Student: The target is an ATPase from an unclassified Erysipelothrix, possibly just one domain of it: MTPKGIESIISSLQHDAQTEFNAQIETAHQKGEERYHEMIAETQNRIKNIEKNQKEECRHVYQRNVKRYQNEAQKSIDDLKHSFVSEVLSEALNNLQTMDDAMFVELLKNVLKRENGSQKPRIIVDKSRYEAALAALGTEYQVIQDEEMSSGFILNFKDYDIDYEFSHLFQYNKESFTKLALLHLFEESL

The starting nanobody is: EVQLQASGGGLVQAGGSLRLSCAASGSTNNIIQWAWYRQSPGKERELVAKSAGGSTEYADSVKGRFTISNDAAKNTVDLQMNSLKPEDTAVYYCNAKVNYNPGGLIGIKYVWGQGTQVTVSS

Backbone model:
Amino acid sequence: MTPKGIESIISSLQHDAQTEFNAQIETAHQKGEERYHEMIAETQNRIKNIEKNQKEECRHVYQRNVKRYQNEAQKSIDDLKHSFVSEVLSEALNNLQTMDDAMFVELLKNVLKRENGSQKPRIIVDKSRYEAALAALGTEYQVIQDEEMSSGFILNFKDYDIDYEFSHLFQYNKESFTKLALLHLFEESL
Amino acid sequence: EVQLQASGGGLVQAGGSLRLSCAASGSTNNIIQWAWYRQSPGKERELVAKSAGGSTEYADSVKGRFTISNDAAKNTVDLQMNSLKPEDTAVYYCNAKVNYNPGGLIGIKYVWGQGTQVTVSS
Repeated sequence: MTPKGIESIISSLQHDAQTEFNAQIETAHQKGEERYHEMIAETQNRIKNIEKNQKEECRHVYQRNVKRYQNEAQKSIDDLKHSFVSEVLSEALNNLQTMDDAMFVELLKNVLKRENGSQKPRIIVDKSRYEAALAALGTEYQVIQDEEMSSGFILNFKDYDIDYEFSHLFQYNKESFTKLALLHLFEESL
Repeated sequence: EVQLQASGGGLVQAGGSLRLSCAASGSTNNIIQWAWYRQSPGKERELVAKSAGGSTEYADSVKGRFTISNDAAKNTVDLQMNSLKPEDTAVYYCNAKVNYNPGGLIGIKYVWGQGTQVTVSS
């Protein structure tokens, strides 16, 4: 072997080692870039999901608040309607309780005409109406005052009583009166 | 017209039980309240129990011992009386409050059944 033949073999071995080294470095760079791009893509997907979730939450909060305000407004309207109906019914009851004696006697006579069959009732009236009722009807009917009665009258028959105490009339028919008042005041469907 | 028929009274020993029943006939749609009253000799008629719109009310002397119940399908109201005492001795009356509307003016009618005797011996 010549000295130049040995140098040629050595140079070839050095070239092969350098080529293998460079290939390992390039492989490491490619793997590093692939991991970097995978991390970026994962992060971008996480950001996209966070943004989507935030938009959905904002939409839900908005819809919930709008519905809540609409319900509150409707409740306030309904409360006002019922408050006004209650006031109207209270005024109507007060008008019945404060009618003059002539009107009271006429009402009592009309009810008696309708209810007076074969049996004459005893007439029980509130204290404030006793003298007027007695003067008008005392010759035909037994008239009794009830000091515990607030306003109105009771017709007392053998097997039943008819209660025309005015506060009781409104109390026991409150639902029907409320429905009628809502219909007439606010044009609500029955 | 609503008519009431009460039954179930009798003689029972103290601590015993009775069940009173009241049946309504006629225009029963208009009944808005059921009640039981009782009357002892020489006393005024007193409320024992009433039932309206799923709500019940009892006299203090019978709370926890008496139970009012109704059956809308049969148009009946019952009074279950438990732990009876001699002071519960009375004539018991059922009563119906009726929405009475003969036209023109709305009124309330209280219809009474015949009394049924309950006697509690010591």

Tutor: All structures and binding effects here come from computed models of the complex, not from measurements.

Student: Numbering sequentially along each chain, what do Pro102Val and Lys109Val in the binder's CDR3 do together?

Tutor: Their predicted effect is positive, and the pair becomes the parent sequence. Val109 packs against the target's strand residues Tyr160 and Ile162, as lysine did. Position 102 loses its faint contacts, and binder Tyr100 stops packing against target Glu115. An uncharged, strand-favoring valine may suit 109 better, but this round cannot separate the substitutions.

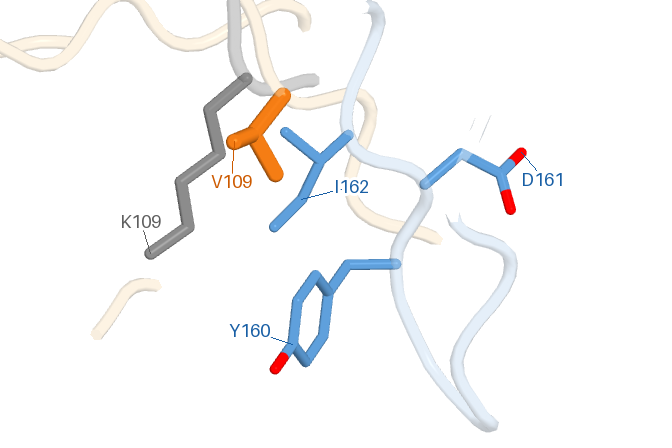
Lys109Val beside target Tyr160, Asp161 and Ile162, with the old side chain gray, the new one orange and the target's residues blue. Each close-up shows one of several predicted models, with close polar atoms joined by dashes; a bond that most other predictions lack is treated as absent in the text.

Student: What about Leu105Ser with Ile108Leu, also in CDR3?

Tutor: The predicted effect is strongly negative. In the parent, Leu105 rests against the target's helical Asn173 and Phe177, while Ile108 makes a backbone hydrogen bond with Asp163 and packs against it and Tyr172. The variant has no reliable docking arrangement, so disrupted hydrophobic packing is only a plausible explanation.

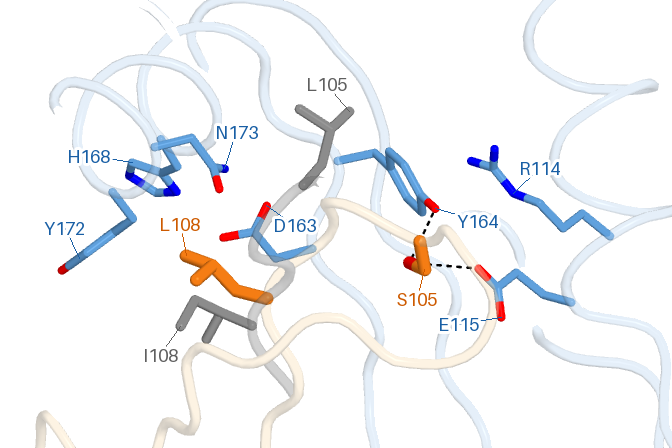
Leu105Ser and Ile108Leu, with target residues including Asp163, Tyr172 and Asn173.

Student: How do Tyr100Lys and Tyr110Gly fare?

Tutor: Together they are predicted to be neutral, so the parent stays. Lys100 forms a salt bridge with target Glu115, which tyrosine only grazed, and packs against Ile162. Gly110 loses the backbone hydrogen bond to target Asp161. The binder also shifts, gaining contacts around the target's Tyr172 and Asn173 while losing others at Phe177 and Tyr160. Gains and losses may cancel.

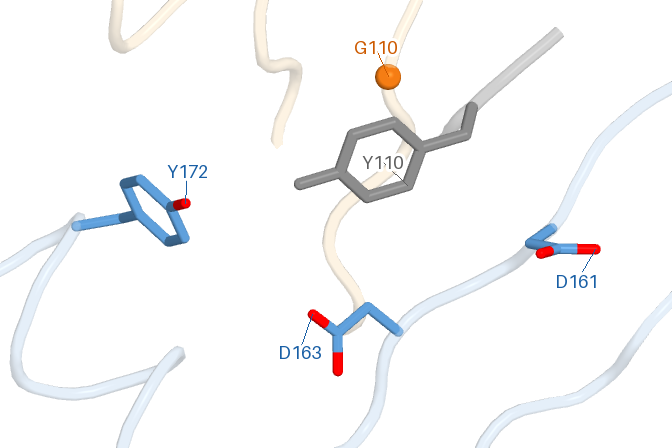
Tyr110Gly with target Asp161, Asp163 and Tyr172.

Student: And Val109Asp?

Tutor: It has a large negative predicted effect, and the binder can no longer be placed with confidence. Valine lay against target Tyr160 and Ile162. Aspartate probably suits that nonpolar patch poorly, especially with acidic target residues nearby.

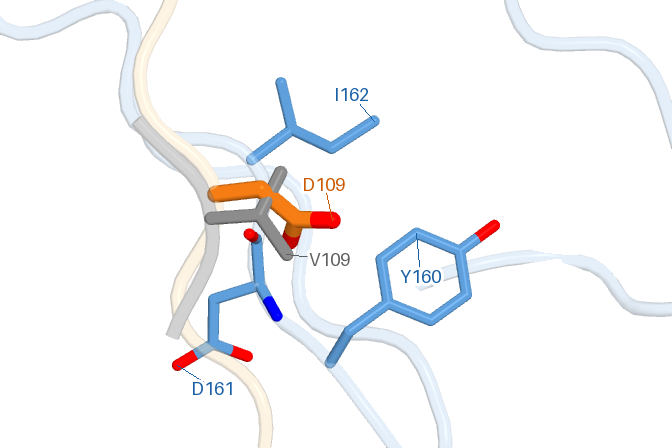
Val109Asp with target Tyr160, Asp161 and Ile162.

Student: What does Ile108Leu do alone?

Tutor: The predicted effect is negative. Leucine keeps the backbone bond to target Asp163 and the packing on Tyr172, but no longer packs against Asp163. A new hydrogen bond from binder Tyr110 to Asp163 does not make up the difference. Isoleucine branches next to the backbone, which may better support an extended strand.

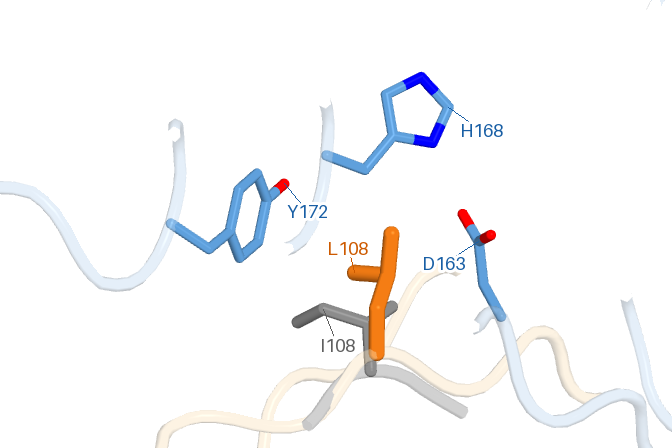
Ile108Leu with target Asp163, His168 and Tyr172.

Student: What happens with Tyr100Phe?

Tutor: Here the predicted effect is neutral. Tyrosine only brushes target Glu115, Ile162 and Tyr164, and phenylalanine makes no lasting contact. The hydroxyl apparently contributes little in this parent.

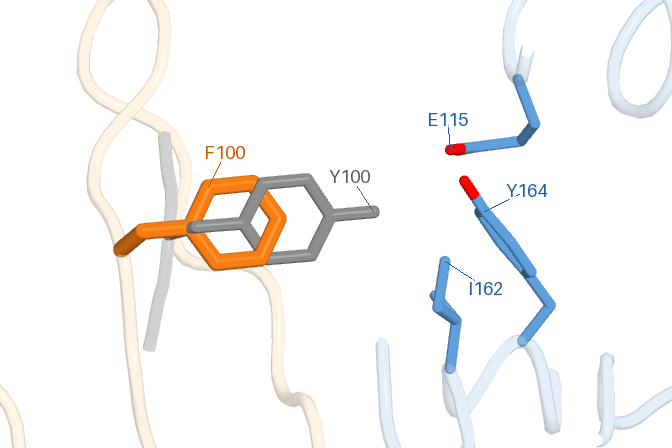
Tyr100Phe with target Glu115, Ile162 and Tyr164.

Student: And Val109Asn?

Tutor: Its predicted effect is sharply negative, with no dependable binding arrangement to replace valine's fit against target Tyr160 and Ile162. Asparagine is uncharged, so charge alone is unlikely to explain the aspartate result. Short polar side chains seem unsuitable, whereas the original lysine could pack with its long hydrocarbon stem.

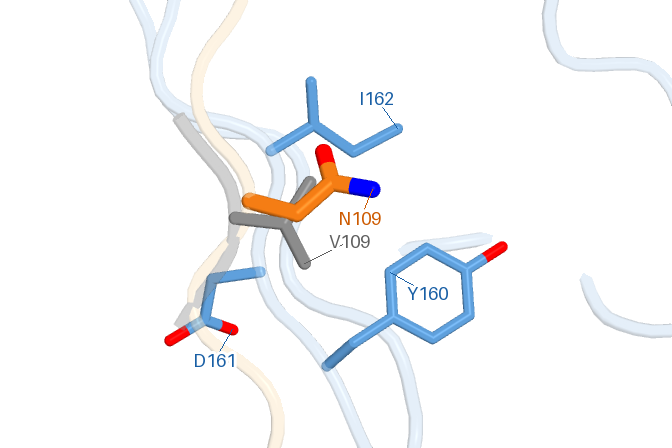
Val109Asn with target Tyr160, Asp161 and Ile162.

Student: Further along CDR3, what about Val111Ile?

Tutor: The prediction is essentially unchanged. Both residues just skim target Asp159 and Tyr160, so the extra carbon finds little to do.

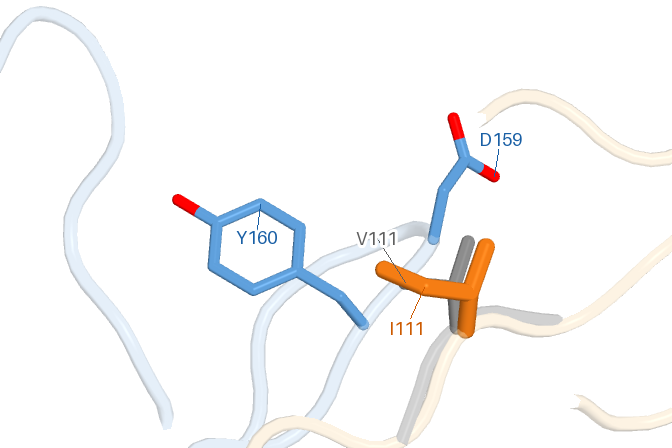
Val111Ile with target Asp159 and Tyr160.

Student: How does Leu105Ala compare with the parent?

Tutor: The effect is predicted to be negative. Leucine packs against target Asn173 and Phe177, while alanine only grazes Asn173. This suggests that hydrophobic bulk matters here, and that serine may have contributed to the earlier setback.

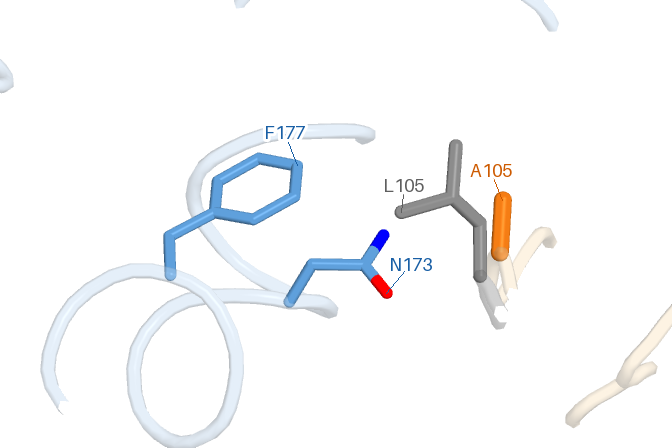
Leu105Ala with target Asn173 and Phe177.

Student: What comes of Tyr100Arg?

Tutor: A positive predicted effect, and this variant becomes the parent sequence. Arginine replaces tyrosine's glancing contacts with a salt bridge to Glu115 on a target helix, which probably explains the gain. Lysine formed that bridge too, but its partner substitution, Tyr110Gly, may have masked any benefit.

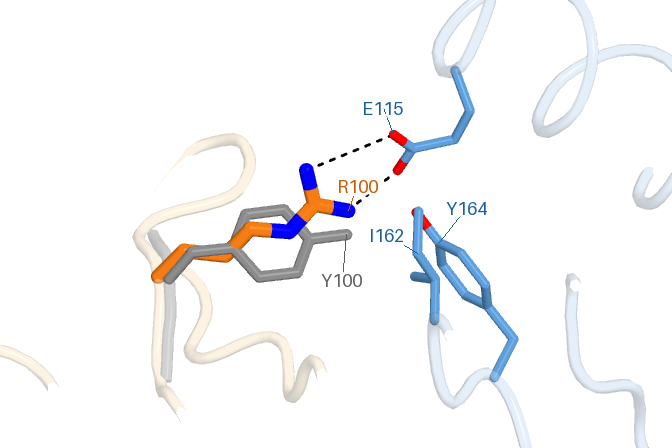
Tyr100Arg with target Glu115, Ile162 and Tyr164.

Student: And Gly107Val, in the middle of CDR3?

Tutor: The predicted effect is positive, so Val107 joins the parent sequence. Glycine made no stable contact, whereas valine packs against Tyr164, in the loop just past the target's strand. It adds nonpolar contact and may also stiffen the binder's loop.

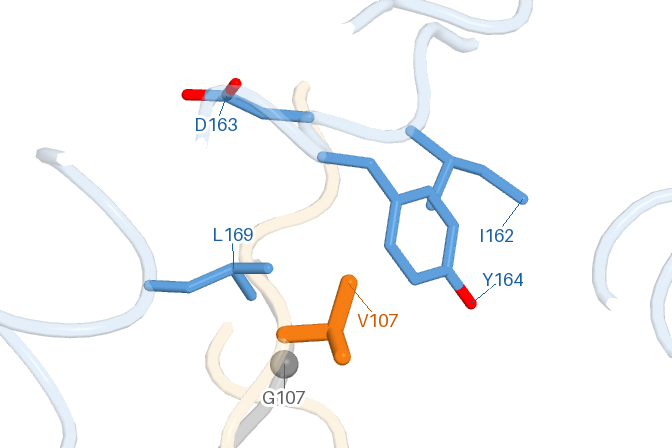
Gly107Val with target Ile162, Asp163, Tyr164 and Leu169.

Student: What does Asn101Gln do?

Tutor: It is neutral in the predictions, and the parent stays. Neither residue holds a contact with the target, so lengthening the amide side chain seems to reach nothing useful.

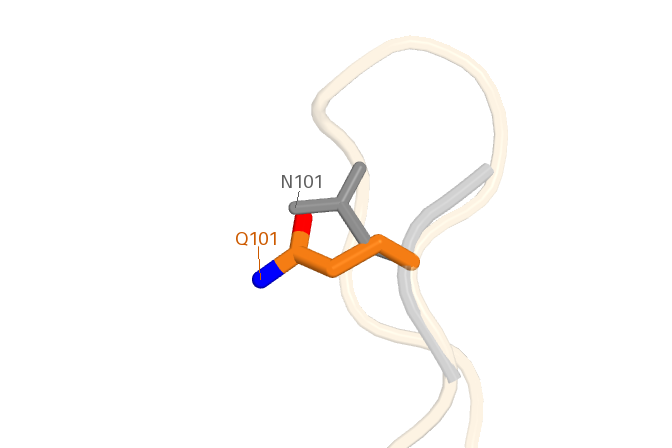
Asn101Gln, with no target residue close enough to draw.

Student: How about Tyr110His with Val111Trp?

Tutor: The pair has no appreciable predicted effect and is not kept. His110 preserves tyrosine's backbone hydrogen bond to target Asp161. Trp111 packs against target Tyr160, which valine hardly reached, so an added contact does not guarantee an overall gain.

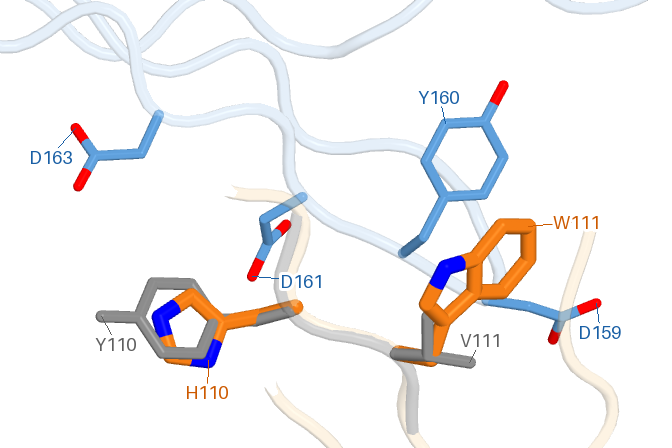
Tyr110His and Val111Trp with target Asp159, Tyr160, Asp161 and Asp163.

Student: What if Val102Pro restores the original residue?

Tutor: The predicted effect is neutral, and valine stays. In this parent Val102 packs against target Arg114, a contact proline lacks. Elsewhere, binder Arg100 gains a hydrogen bond to target Tyr164, and binder Ile106 packs against Tyr172 and Asn173 as Leu105 leaves Asn173. This hints that Lys109Val drove the first gain, though the surrounding sequence has since changed.

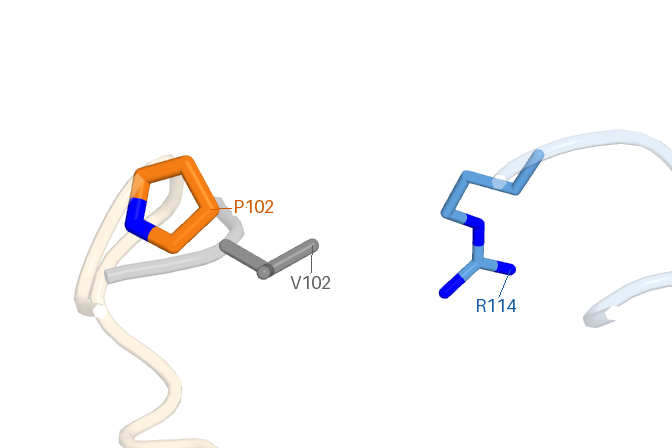
Val102Pro with target Arg114.

Student: And Gly104Thr?

Tutor: Predicted binding stays about level. Threonine, like glycine, only brushes target Asn173, so this CDR3 position appears to have room for a side chain without needing one.

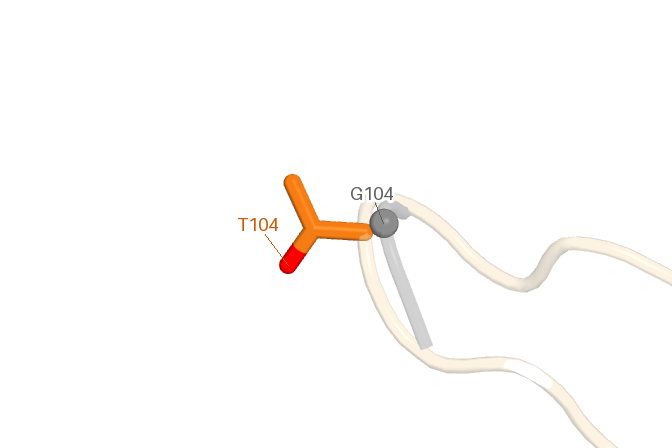
Gly104Thr, with no target residue close enough to draw.

Student: What do Gly104Glu and Ile108Val do together?

Tutor: Their combined predicted effect is negligible, leaving the parent in place. Glu104 remains at the fringe of target Asn173. Val108 keeps both the backbone bond to Asp163 and the packing on Tyr172. Valine shares isoleucine's branching near the backbone, which fits the earlier reading of leucine, although it is not tested alone.

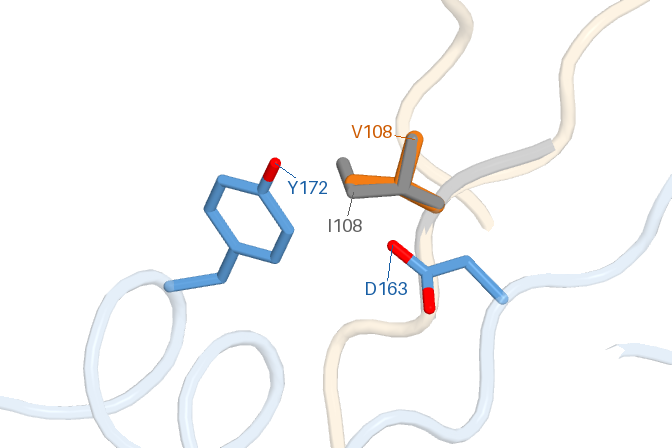
Ile108Val with target Asp163 and Tyr172.

Student: And Leu105Ile?

Tutor: Neutral is the predicted effect, so leucine stays. Isoleucine gives up the packing on target Phe177 and only grazes Asn173. Alanine does much the same yet fares worse, so the contacts do not explain the difference. Retained hydrophobic bulk might.

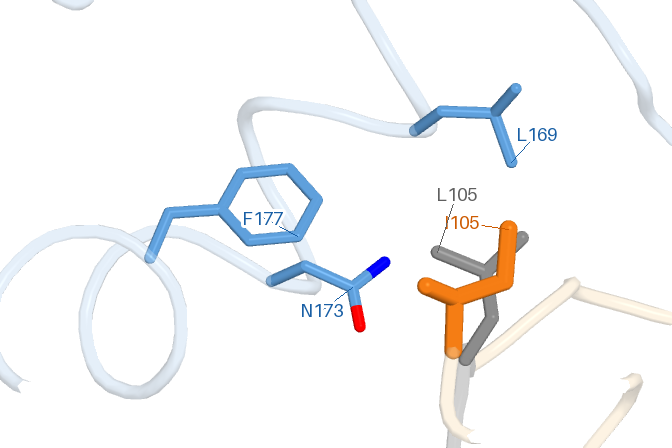
Leu105Ile with target Leu169, Asn173 and Phe177.

Student: Which design comes out best overall?

Tutor: The one carrying Tyr100Arg, Pro102Val, Gly107Val and Lys109Val. Its interface is confidently modelled, and its predicted binding is far better than at the start.

Its sequence is: EVQLQASGGGLVQAGGSLRLSCAASGSTNNIIQWAWYRQSPGKERELVAKSAGGSTEYADSVKGRFTISNDAAKNTVDLQMNSLKPEDTAVYYCNAKVNRNVGGLIVIVYVWGQGTQVTVSS

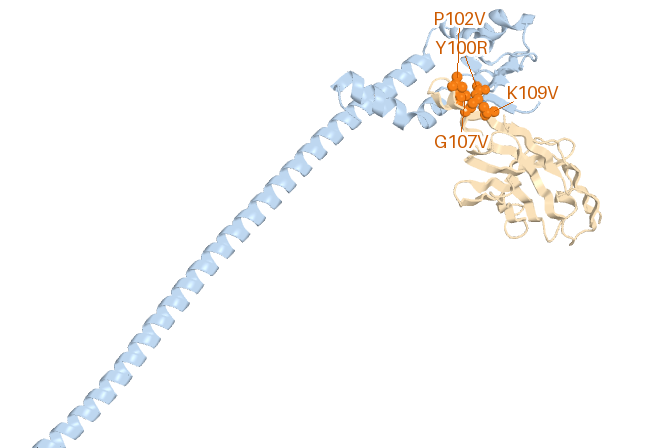
The final complex, with the target pale blue, the binder pale orange and side chains that differ from the start as orange spheres.

Student: So what does this target want from a binder?

Tutor: The predictions favor a CDR3 that runs alongside the target's strand. Backbone hydrogen bonds join binder Ile108 to Asp163, Tyr110 to Asp161 and framework Trp112 to Asp159.

Around that pairing, they favor nonpolar side chains: valine at binder 109 against Tyr160 and Ile162, valine at 107 against Tyr164, isoleucine or perhaps valine at 108 against Tyr172, and leucine or isoleucine at 105 near Asn173 and Phe177. Arginine at 100 supplies a charge partner for Glu115. Binder Lys97 and Ile106 also hydrogen-bond to the target's Tyr172 and Asn173, respectively, but neither is varied.

Binder positions 101, 102, 104 and 111 seem tolerant of the substitutions tried. The predictions argue against short polar residues at 109, small residues at 105 and leucine at 108.